Designing an antibody Fv against restriction endonuclease subunit S

The target, from Enterobacteriaceae restriction endonuclease subunit S, is: MSCRYLKIEDFCSTGSGGTPSRAKPEYYEGGDIPWIKSGDLKDSKIYEANEYITAAGLENSSAKIVEKDSILIAMYGATVGRLAILGINAATNQAICNIRPEKTIAD

The starting antibody Fv is: VH: QVQLVQSGAEVKKPGASVKVSCKASGYTKGVDDTEWVRQAPRQGLEWMGEIGLFLPNPRLNQKFKDRVTMTRDTSTSTVYMELSSLRSEDTAVYYCAREESSKIKYYWGQGTLVTVSS VL: DIVMTQTPLSLSVTPGQPASISCRSSQSLTLLLGVSYLYWYLHKPGQPPQLLIYEADKRASGVPDRFSGSGSGTDFTLKISRVEAEDVGVYYCMQRLWRQQTFGGGTKVEIK

Predicted complex (target, then binder):
């Protein structure tokens, strides 16, 4: 077995994620876009979200859609180092770094 | 709950294009991607690509990247797959599918036969 | 592309007897957390494909417990503990790693 040492920043998407303003109910109410927070990472594959945001919430925050089968890593707080694999397309909060599962990235 | 209805069978000549539709009735929160799979006569299954509501850029099988276009119309809950520069080996049944991930279940369209003959 | 190789190409099985189908990938499908991006489908004539096994060893909703998957890395196996008449069809392994999905060539299962 051969191990390679890689920096997380070499894989992470710019702007990792975001939290739509909690003061704006229209960013959450009736939302269909899965939104994953660092507390949702349980070293497993995620097939559904505990919270959803609207298109307006996505557009008016740093949140970005991360494609399914991406690897998520908690970057801060009590959950730091926790992992998950997306089983769905979802947005993430600012405490999550995503790694896209593409061979071209590894080049 | 979710039903996928595809457009009808088509007969095309080599070099033409075909556009197959896949309309969803019903709703599943958090379901995004529609996948396309085909099977030619006496051949195995072949993945063509997928497109989502929240992640609109399609992910396409490299084999078909130059010939496949996937688009969506969110107002009608319809996804389209267009295959151009048709060849006889593109004769196949084309299926669309959506995954209900919380139950690890797929909803499949009924299939669309595309026949390419001169 | 990740090449998926299935063996055997066909099986004739006496009803009630076990069956075993092998799938080998050209590169590891097992990543962090021990998750394998390997799936098994059954395609019966005149029907759409149906998912049997996801993530190498997990049964999909509604799939009988006589179906089980195992393996990791590059080598995977689907087992049917007691083949029934309704199990006839072509079985495919499929990988979903790195934004590419490829099917194995299929294994036809028949009752004899």
């Amino acid at each position: 077995m051969s191990c390679r040492y890689l920096k997380i920043e070499d894989f992470c998407s710019t702007g990792s994620g975001g939290t739509p303003s909690r003061a704006k109910p229209e960013y959450y109410e009736g939302g269909d876009i899965p939104w994953i927070k660092s507390g949702d990472l349980k070293d497993s594959k995620i097939y559904e979200a505990n919270e959803y945001i609207t298109a307006a919430g996505l557009e008016n925050s740093s949140a970005k859609i991360v494609e399914k089968d991406s690897i998520l890593i908690a970057m801060y707080g009590a959950t730091v180092g926790r992992l998950a694999i997306l089983g769905i397309n979802a947005a993430t909060n600012q405490a999550i770094c995503n790694i896209r599962p593409e061979k071209t990235i590894a080049d | 709950q979710v039903q996928l209805v595809q457009s009808g069978a088509e007969v095309k000549k080599p070099g033409a294009s075909v556009k197959v539709s896949c309309k969803a009735s019903g709703y599943t929160k958090g379901v995004d991607d529609t996948e396309w799979v085909r099977q030619a006569p006496r051949q195995g299954l072949e993945w063509m690509g997928e497109i989502g509501l929240f992640l609109p850029n399609p992910r396409l099988n490299q084999k078909f990247k130059d010939r496949v276009t996937m688009t969506r119309d969110t107002s009608t809950s319809t996804v389209y797959m267009e295959l151009s520069s048709l060849r006889s080996e593109d004769t196949a049944v084309y299926y669309c599918a959506r995954e209900e991930s919380s139950k690890i279940k797929y909803y499949w369209g009924q299939g669309t036969l595309v026949t390419v003959s001169s | 592309d990740i090449v998926m190789t299935q063996t055997p190409l066909s099986l004739s099985v006496t009803p009630g007897q076990p069956a075993s189908i092998s799938c080998r990938s050209s590169q590891s499908l097992t990543l962090l957390l021990g998750v394998s991006y390997l799936y098994w489908y059954l395609h019966k004539p005149g029907q759409p494909p149906q998912l049997l096994i996801y993530e190498a060893d997990k049964r999909a909703s509604g799939v009988p417990d006589r179906f089980s998957g195992s393996g990791s890395g590059t080598d995977f196996t689907l087992k049917i503990s007691r083949v029934e008449a309704e199990d006839v069809g072509v079985y495919y392994c499929m990988q979903r790693l790195w934004r590419q999905q490829t099917f194995g060539g299929g294994t036809k299962v028949e009752i004899k």

The site combines hydrophobic side chains (Ile33, Ile65, Ile71, Ile85) with charged ones (Lys45, Glu67, Lys68, Asp69). Antibody residues are always marked heavy or light, and unmarked residues belong to the target. Numbering runs sequentially along each chain. Every verdict on binding, like every structure, is computed rather than measured.

1. What does heavy Asp33Gly with light Leu33Asp do? The original aspartate forms a salt bridge with target Lys68 and a hydrogen bond to Asn89, and the leucine rests on Asp43, Ser44 and Ile85. Predicted affinity falls sharply, and no reliable pose emerges. Losing the bridge or placing a charge against Ile85 could each be responsible.

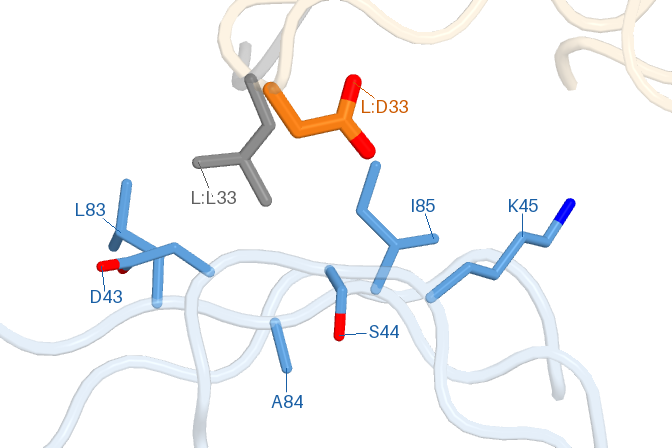
Light Leu33Asp is shown near target Asp43, Ser44 and Ile85, with the old side chain gray, the new one orange and target residues blue. Only one of the repeated predictions is pictured each time, with dashes for its possible hydrogen bonds; the text goes by what most predictions agree on, which may be fewer bonds.

2. How does heavy Gly30Trp/Arg59Ser with light Leu33Lys/Trp98Leu fare? In order, the old residues graze target Asp32, pair with Glu67, cover the Ile85 patch and lie against Pro101. This is a far poorer predicted binder. It cannot be placed with confidence, so contacts cannot single out a cause.

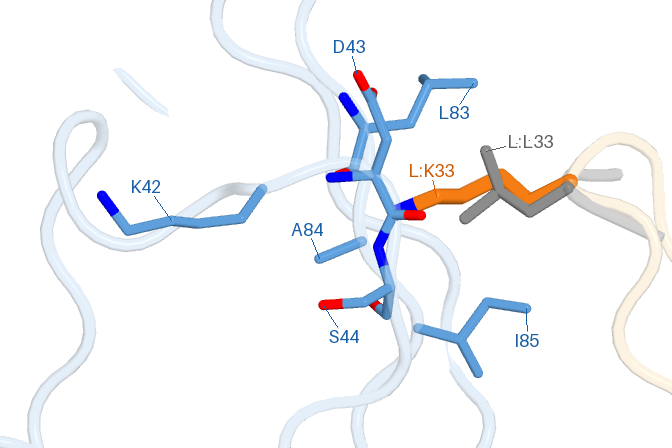
Light Leu33Lys is overlaid on the earlier pose near target Asp43, Ser44 and Ile85.

3. What follows from heavy Lys29Phe/Glu50Trp with light Gln27Glu/Tyr37Lys? Heavy Lys29 brushes Gly31 and Asp32, heavy Glu50 brushes Lys68, light Gln27 has no lasting partner, and light Tyr37 leans on Asp69. Predicted affinity falls steeply, leaving the pose uncertain. Replacing an acid near Lys68 with a bulky ring may contribute.

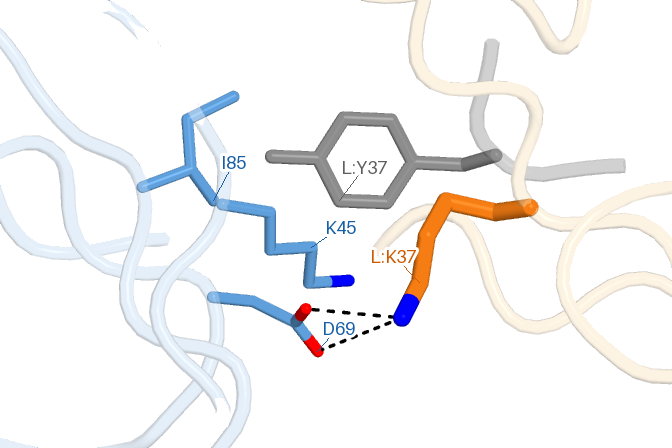
Light Tyr37Lys is shown with target Lys45, Asp69 and Ile85.

4. What happens with heavy Arg59His alone, where arginine forms a salt bridge with target Glu67? The variant is a much poorer predicted binder, with no dependable pose. Histidine is shorter and mostly neutral, which suggests that arginine's reach and charge matter here.

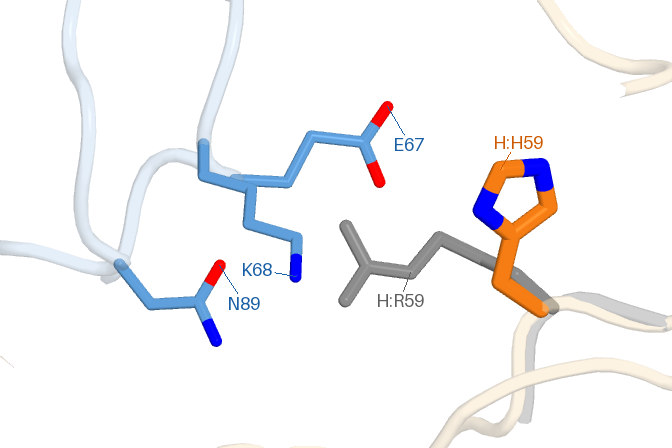
Heavy Arg59His is overlaid on the earlier pose near target Glu67, Lys68 and Asn89.

5. What is the effect of light Trp98Asn, which removes a ring lying on target Pro101? Predicted affinity is about unchanged, and the mutation is not kept. The asparagine only skims Glu102 and Ile105, but the pose shifts and light Leu97 meets Ile105, perhaps compensating.

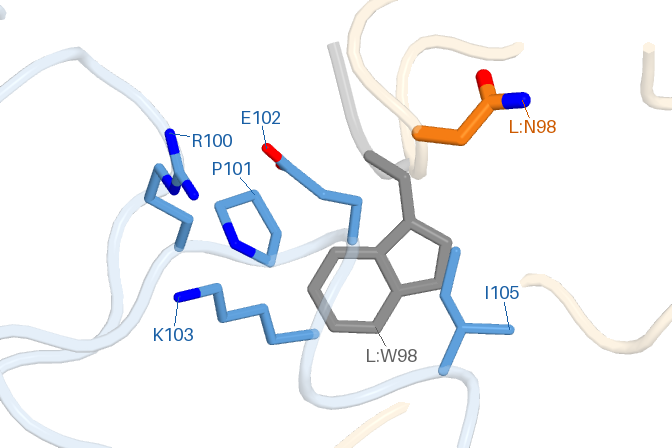
Light Trp98Asn is shown with target Pro101, Glu102 and Ile105.

6. What does light Gln101Ala do at a position with no stable target contact? Predicted affinity rises, making this the best design so far. Alanine has no partner either, but heavy Gly30 gains a backbone hydrogen bond with Asp32, and heavy Arg59 meets Lys68 and pairs with Asp69. The effect appears indirect.

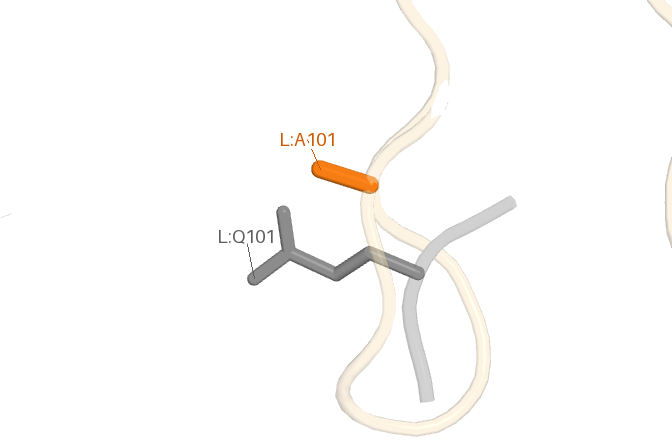
Light Gln101Ala is shown with no target residue close enough to draw.

7. How does heavy Gly52Met/Ser102Gly/Ile104Tyr with light Tyr37Leu fare? Heavy Gly52 lacks a partner, heavy Ser102 grazes Tyr47 and Glu48, heavy Ile104 rests on Tyr47, and light Tyr37 now only brushes Lys45, Asp69 and Ile85. This is a better predicted binder, and all four mutations carry forward. In a shifted pose, methionine lies on Glu67 and Asn89, glycine skims Tyr47, and leucine meets Asp69. The new tyrosine keeps the Tyr47 contact and hydrogen-bonds to Lys45. Added packing may outweigh the bridges to Lys68 lost by heavy Asp33 and heavy Glu50, though no single mutation can be credited.

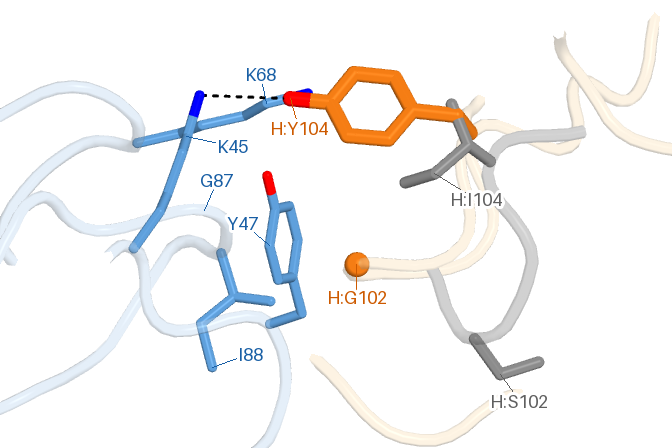
Heavy Ile104Tyr/Ser102Gly is shown near target Lys45, Tyr47 and Ile88, with the old binder overlaid on the new pose.

8. What follows from heavy Gly102Ile, where glycine lightly touches target Tyr47, Gly87 and Ile88? Predicted affinity falls a long way. Isoleucine reaches Pro34 and Tyr52, while heavy Tyr104 loses its bond to Lys45 and light Glu55 nears the like-charged Asp69. A branched side chain probably distorts this loop, costing more than its contacts return.

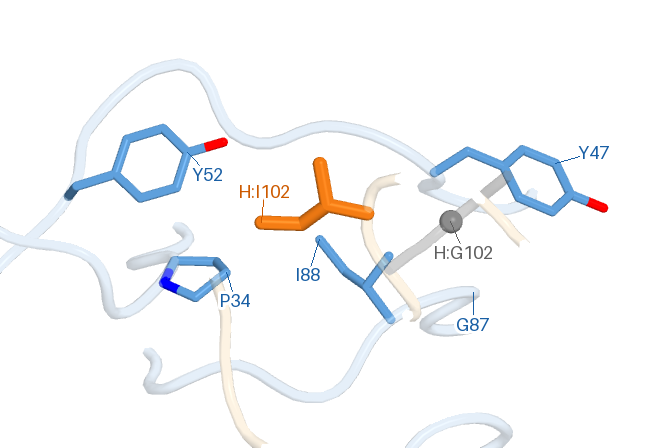
Heavy Gly102Ile is shown with target Pro34, Tyr47 and Tyr52.

9. What happens with heavy Asp33Glu/Phe54Gly and light Leu33Lys/Arg99Tyr? Heavy Asp33 grazes Asn89, and heavy Phe54 nestles among Ile33, Ala55, Leu58 and Ile65. Light Leu33 covers the Ile85 patch, and light Arg99 pairs with Glu67 and Glu102 beside Arg100. The result is a far poorer predicted binder without a trustworthy pose. Stripping away hydrophobic packing and salt bridges together is a plausible cause.

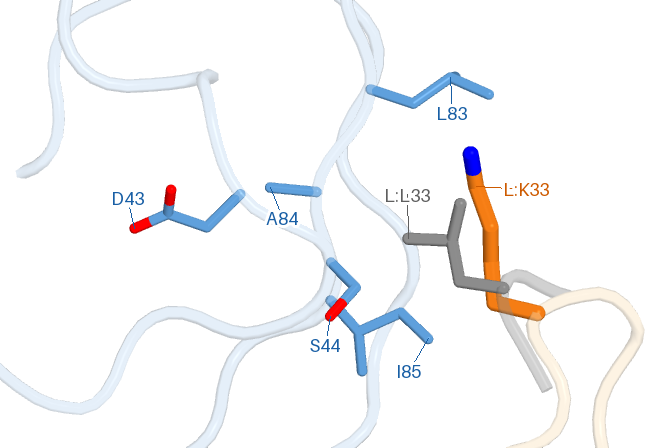
Light Leu33Lys is shown with target Asp43, Ser44 and Ile85.

10. What does heavy Glu99Lys with light Ser28Arg/Leu33Tyr/Leu37Tyr do? The glutamate pairs with target Lys68, the serine has no partner, and the leucines cover the Ile85 patch and Asp69, respectively. Predicted affinity falls. The pose shifts, the arginine stays free, and both tyrosines retain the leucines' contacts, light Tyr37 adding a hydrogen bond to Asp69. The new lysine faces Lys68, so repulsion may contribute, as may lost heavy-chain contacts with Asp32.

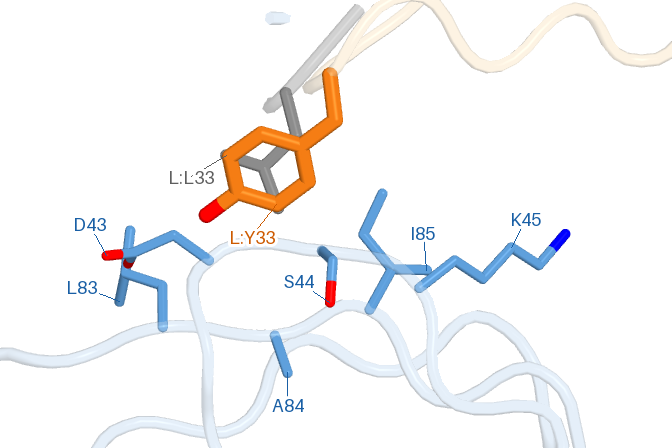
Light Leu33Tyr is shown with target Asp43, Ser44 and Ile85.

11. How does light Leu37His fare, where leucine sits against target Asp69? It is a poorer predicted binder. Histidine still touches Asp69, but heavy Met52 leaves Asn89 and light Leu31 leaves Ile85. The local contact does not explain the result, although the ring may disturb the wider fit.

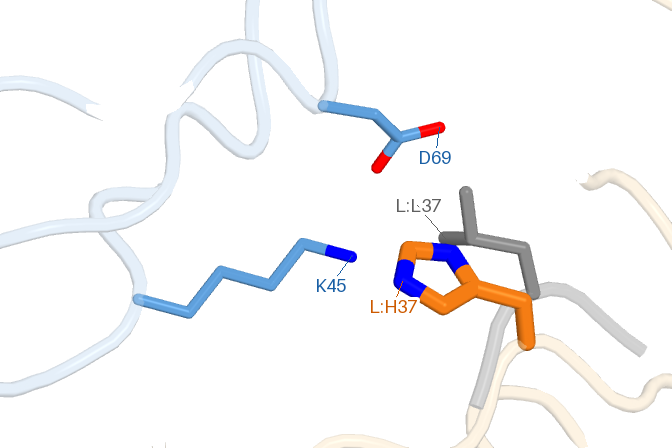
Light Leu37His is shown with target Lys45 and Asp69.

12. What follows from heavy Lys29Glu/Glu99Asp/Gly102Ala with light Tyr39Asn? In order, the old residues lie on target Asp32 and Tyr52, pair with Lys68, skim Tyr47 and brush Asp69. Predicted affinity falls sharply. In a shifted pose, aspartate keeps the Lys68 bridge, but the other three lose contact. The new glutamate may be repelled by Asp32, which also loses its hydrogen bonds with heavy Tyr27 and heavy Gly30.

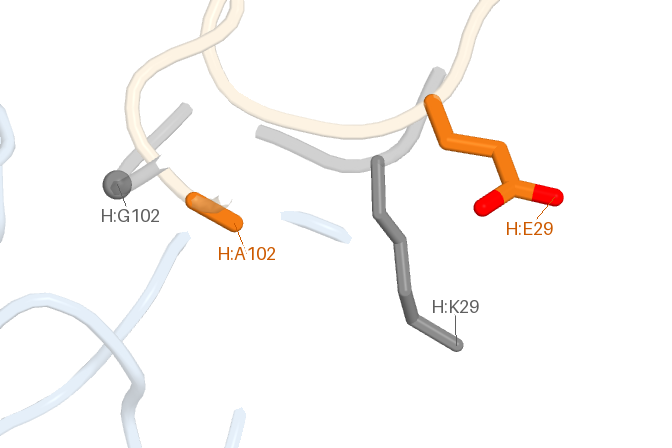
Heavy Lys29Glu/Gly102Ala is shown with the old binder overlaid on the new pose and no target residue close enough to draw.

13. What is the effect of heavy Gly102Arg with light Ser28Asn/Leu97Ile/Arg99Ser? Heavy Gly102 skims Tyr47, light Arg99 pairs with Glu67 and Glu102, and the other two lack partners. This is a much poorer predicted binder. None of the new residues holds a contact. The lost bridges and added bulk at heavy position 102 are both plausible causes.

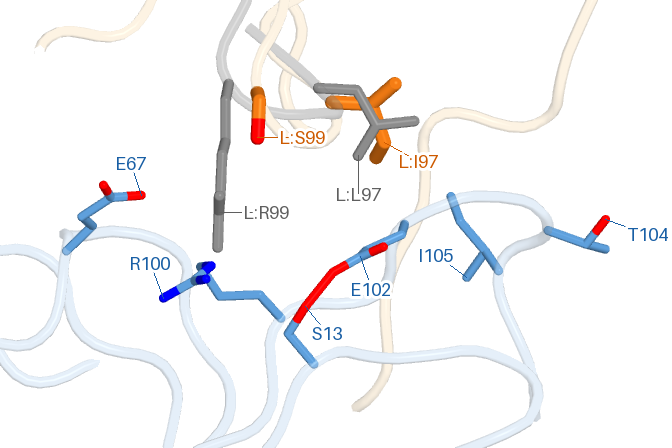
Light Arg99Ser/Leu97Ile is shown with target Glu67, Glu102 and Ile105.

14. What happens with heavy Gly30Asn/Asp33Arg and light Thr30Ser/Leu37Ile? The glycine bonds to the backbone of target Asp32, the aspartate grazes Asn89, the threonine is free, and the leucine meets Asp69. Predicted affinity falls. Serine stays free and isoleucine keeps Asp69, but asparagine only brushes Asp32 and Ala55, and arginine approaches Lys68. The missing backbone bond and charge repulsion may share the blame.

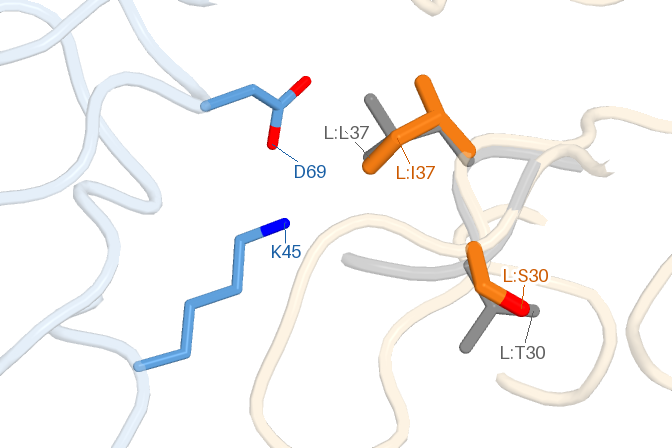
Light Leu37Ile/Thr30Ser is shown with target Lys45 and Asp69.

15. What does light Thr30Arg/Leu33Phe do? The threonine has no partner, and the leucine covers target Asp43, Ser44 and Ile85. Predicted affinity rises, and this becomes the best design so far. Arginine forms a salt bridge and a backbone hydrogen bond with Asp107, while phenylalanine extends the packing to Leu83 and Ala84. Either gain, or both, could outweigh the lost bond between heavy Tyr104 and Lys45.

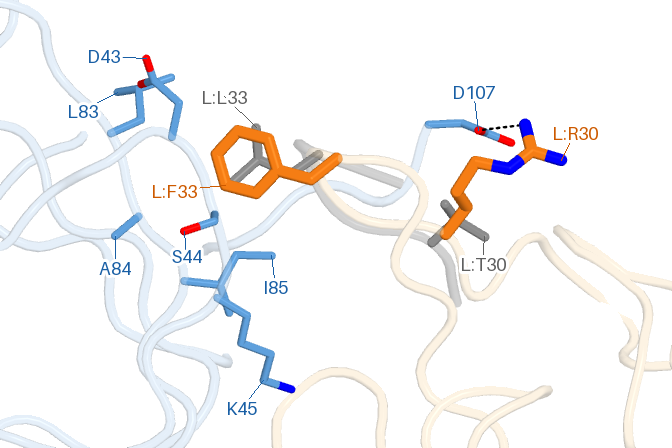
Light Leu33Phe/Thr30Arg is shown with target Leu83, Ala84, Ile85 and Asp107.

16. How does heavy Gly30Pro fare, where glycine shares a backbone hydrogen bond with target Asp32? It is a poorer predicted binder. Proline touches Asp32 without that bond, heavy Tyr27 leaves Asp32, and heavy Lys29 leaves Tyr52. Proline lacks an amide hydrogen and restricts the backbone, which probably unsettles the loop.

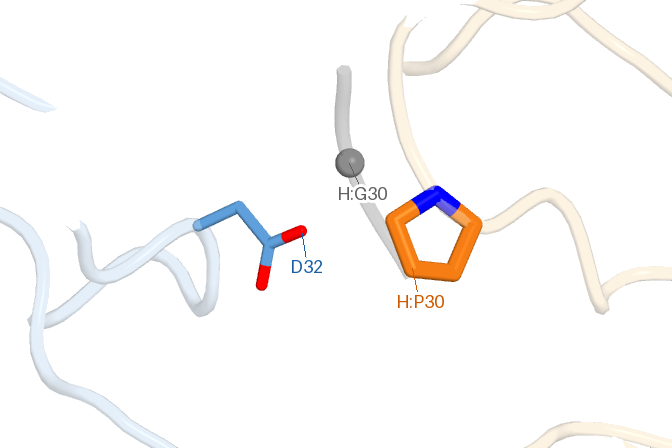
Heavy Gly30Pro is shown near target Asp32, with the old binder overlaid on the new pose.

17. What follows from heavy Val31Lys/Asp33Met/Met52Gly/Glu99Asp? The valine rests on target Asn89, the aspartate grazes it, the methionine spans Glu67 and Asn89, and the glutamate pairs with Lys68. Predicted affinity falls. The pose shifts, lysine reaches Ile88 and the Tyr47 backbone, and the new methionine brushes Lys68 and Asn89. Glycine and the shorter acid hold no contacts, losses that may exceed the lysine's gains.

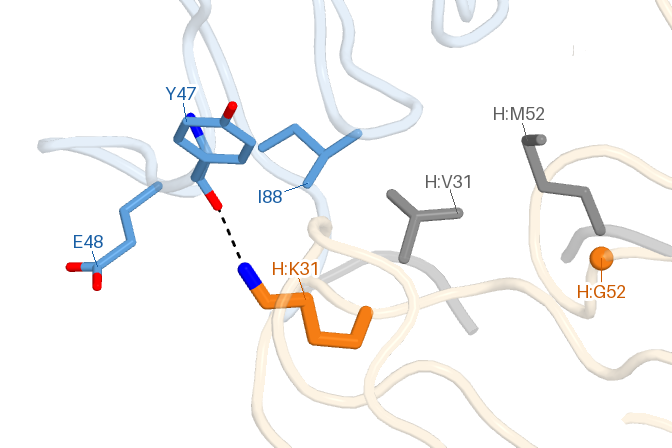
Heavy Val31Lys/Met52Gly is shown near target Tyr47, Glu48 and Ile88, with the old binder overlaid on the new pose.

The best design overall comes from trial 15 and carries heavy Gly52Met/Ser102Gly/Ile104Tyr and light Thr30Arg/Leu33Phe/Tyr37Leu/Gln101Ala. It is a far better predicted binder than the start, with a confidently modelled interface. Its sequence is: VH: QVQLVQSGAEVKKPGASVKVSCKASGYTKGVDDTEWVRQAPRQGLEWMGEIMLFLPNPRLNQKFKDRVTMTRDTSTSTVYMELSSLRSEDTAVYYCAREESGKYKYYWGQGTLVTVSS VL: DIVMTQTPLSLSVTPGQPASISCRSSQSLRLLFGVSLLYWYLHKPGQPPQLLIYEADKRASGVPDRFSGSGSGTDFTLKISRVEAEDVGVYYCMQRLWRQATFGGGTKVEIK

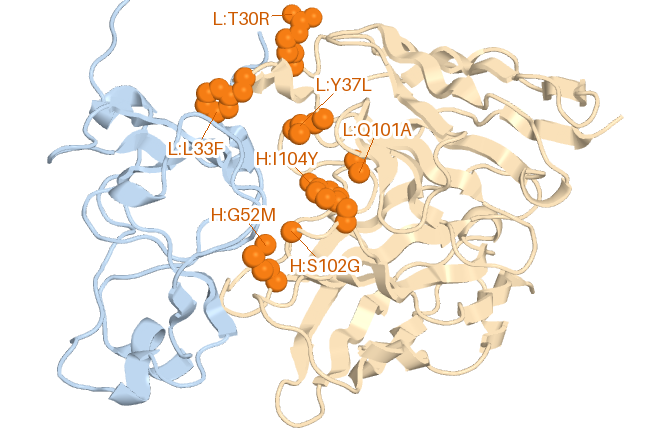
The final complex shows the target in pale blue, the binder in pale orange and side chains that differ from the start as orange spheres.

The predictions favor hydrophobic cover on two target patches: heavy Phe54 against Ile33, Leu58 and Ile65, and light Phe33 with its nonpolar neighbors around Ile85. They also favor complementary charges, with heavy Arg59 at Glu67, heavy Glu99 at Lys68, light Arg30 at Asp107 and light Arg99 finally at Asp69. Heavy Met52 on Glu67 and Asn89, heavy Tyr104 on Tyr47 and light Leu37 on Asp69 add packing. Small residues are preferred at heavy Gly30, heavy Gly102 and light Ala101, probably for loop shape.

Single mutations support those three small residues, heavy Arg59 and light Leu37, while the rest is inferred from grouped changes and contacts. The predictions argue against charge at light position 33, positive side chains at heavy positions 33 and 99 beside Lys68, shortening the bridging arginines, bulk at heavy position 102, and breaking the backbone bond to target Asp32.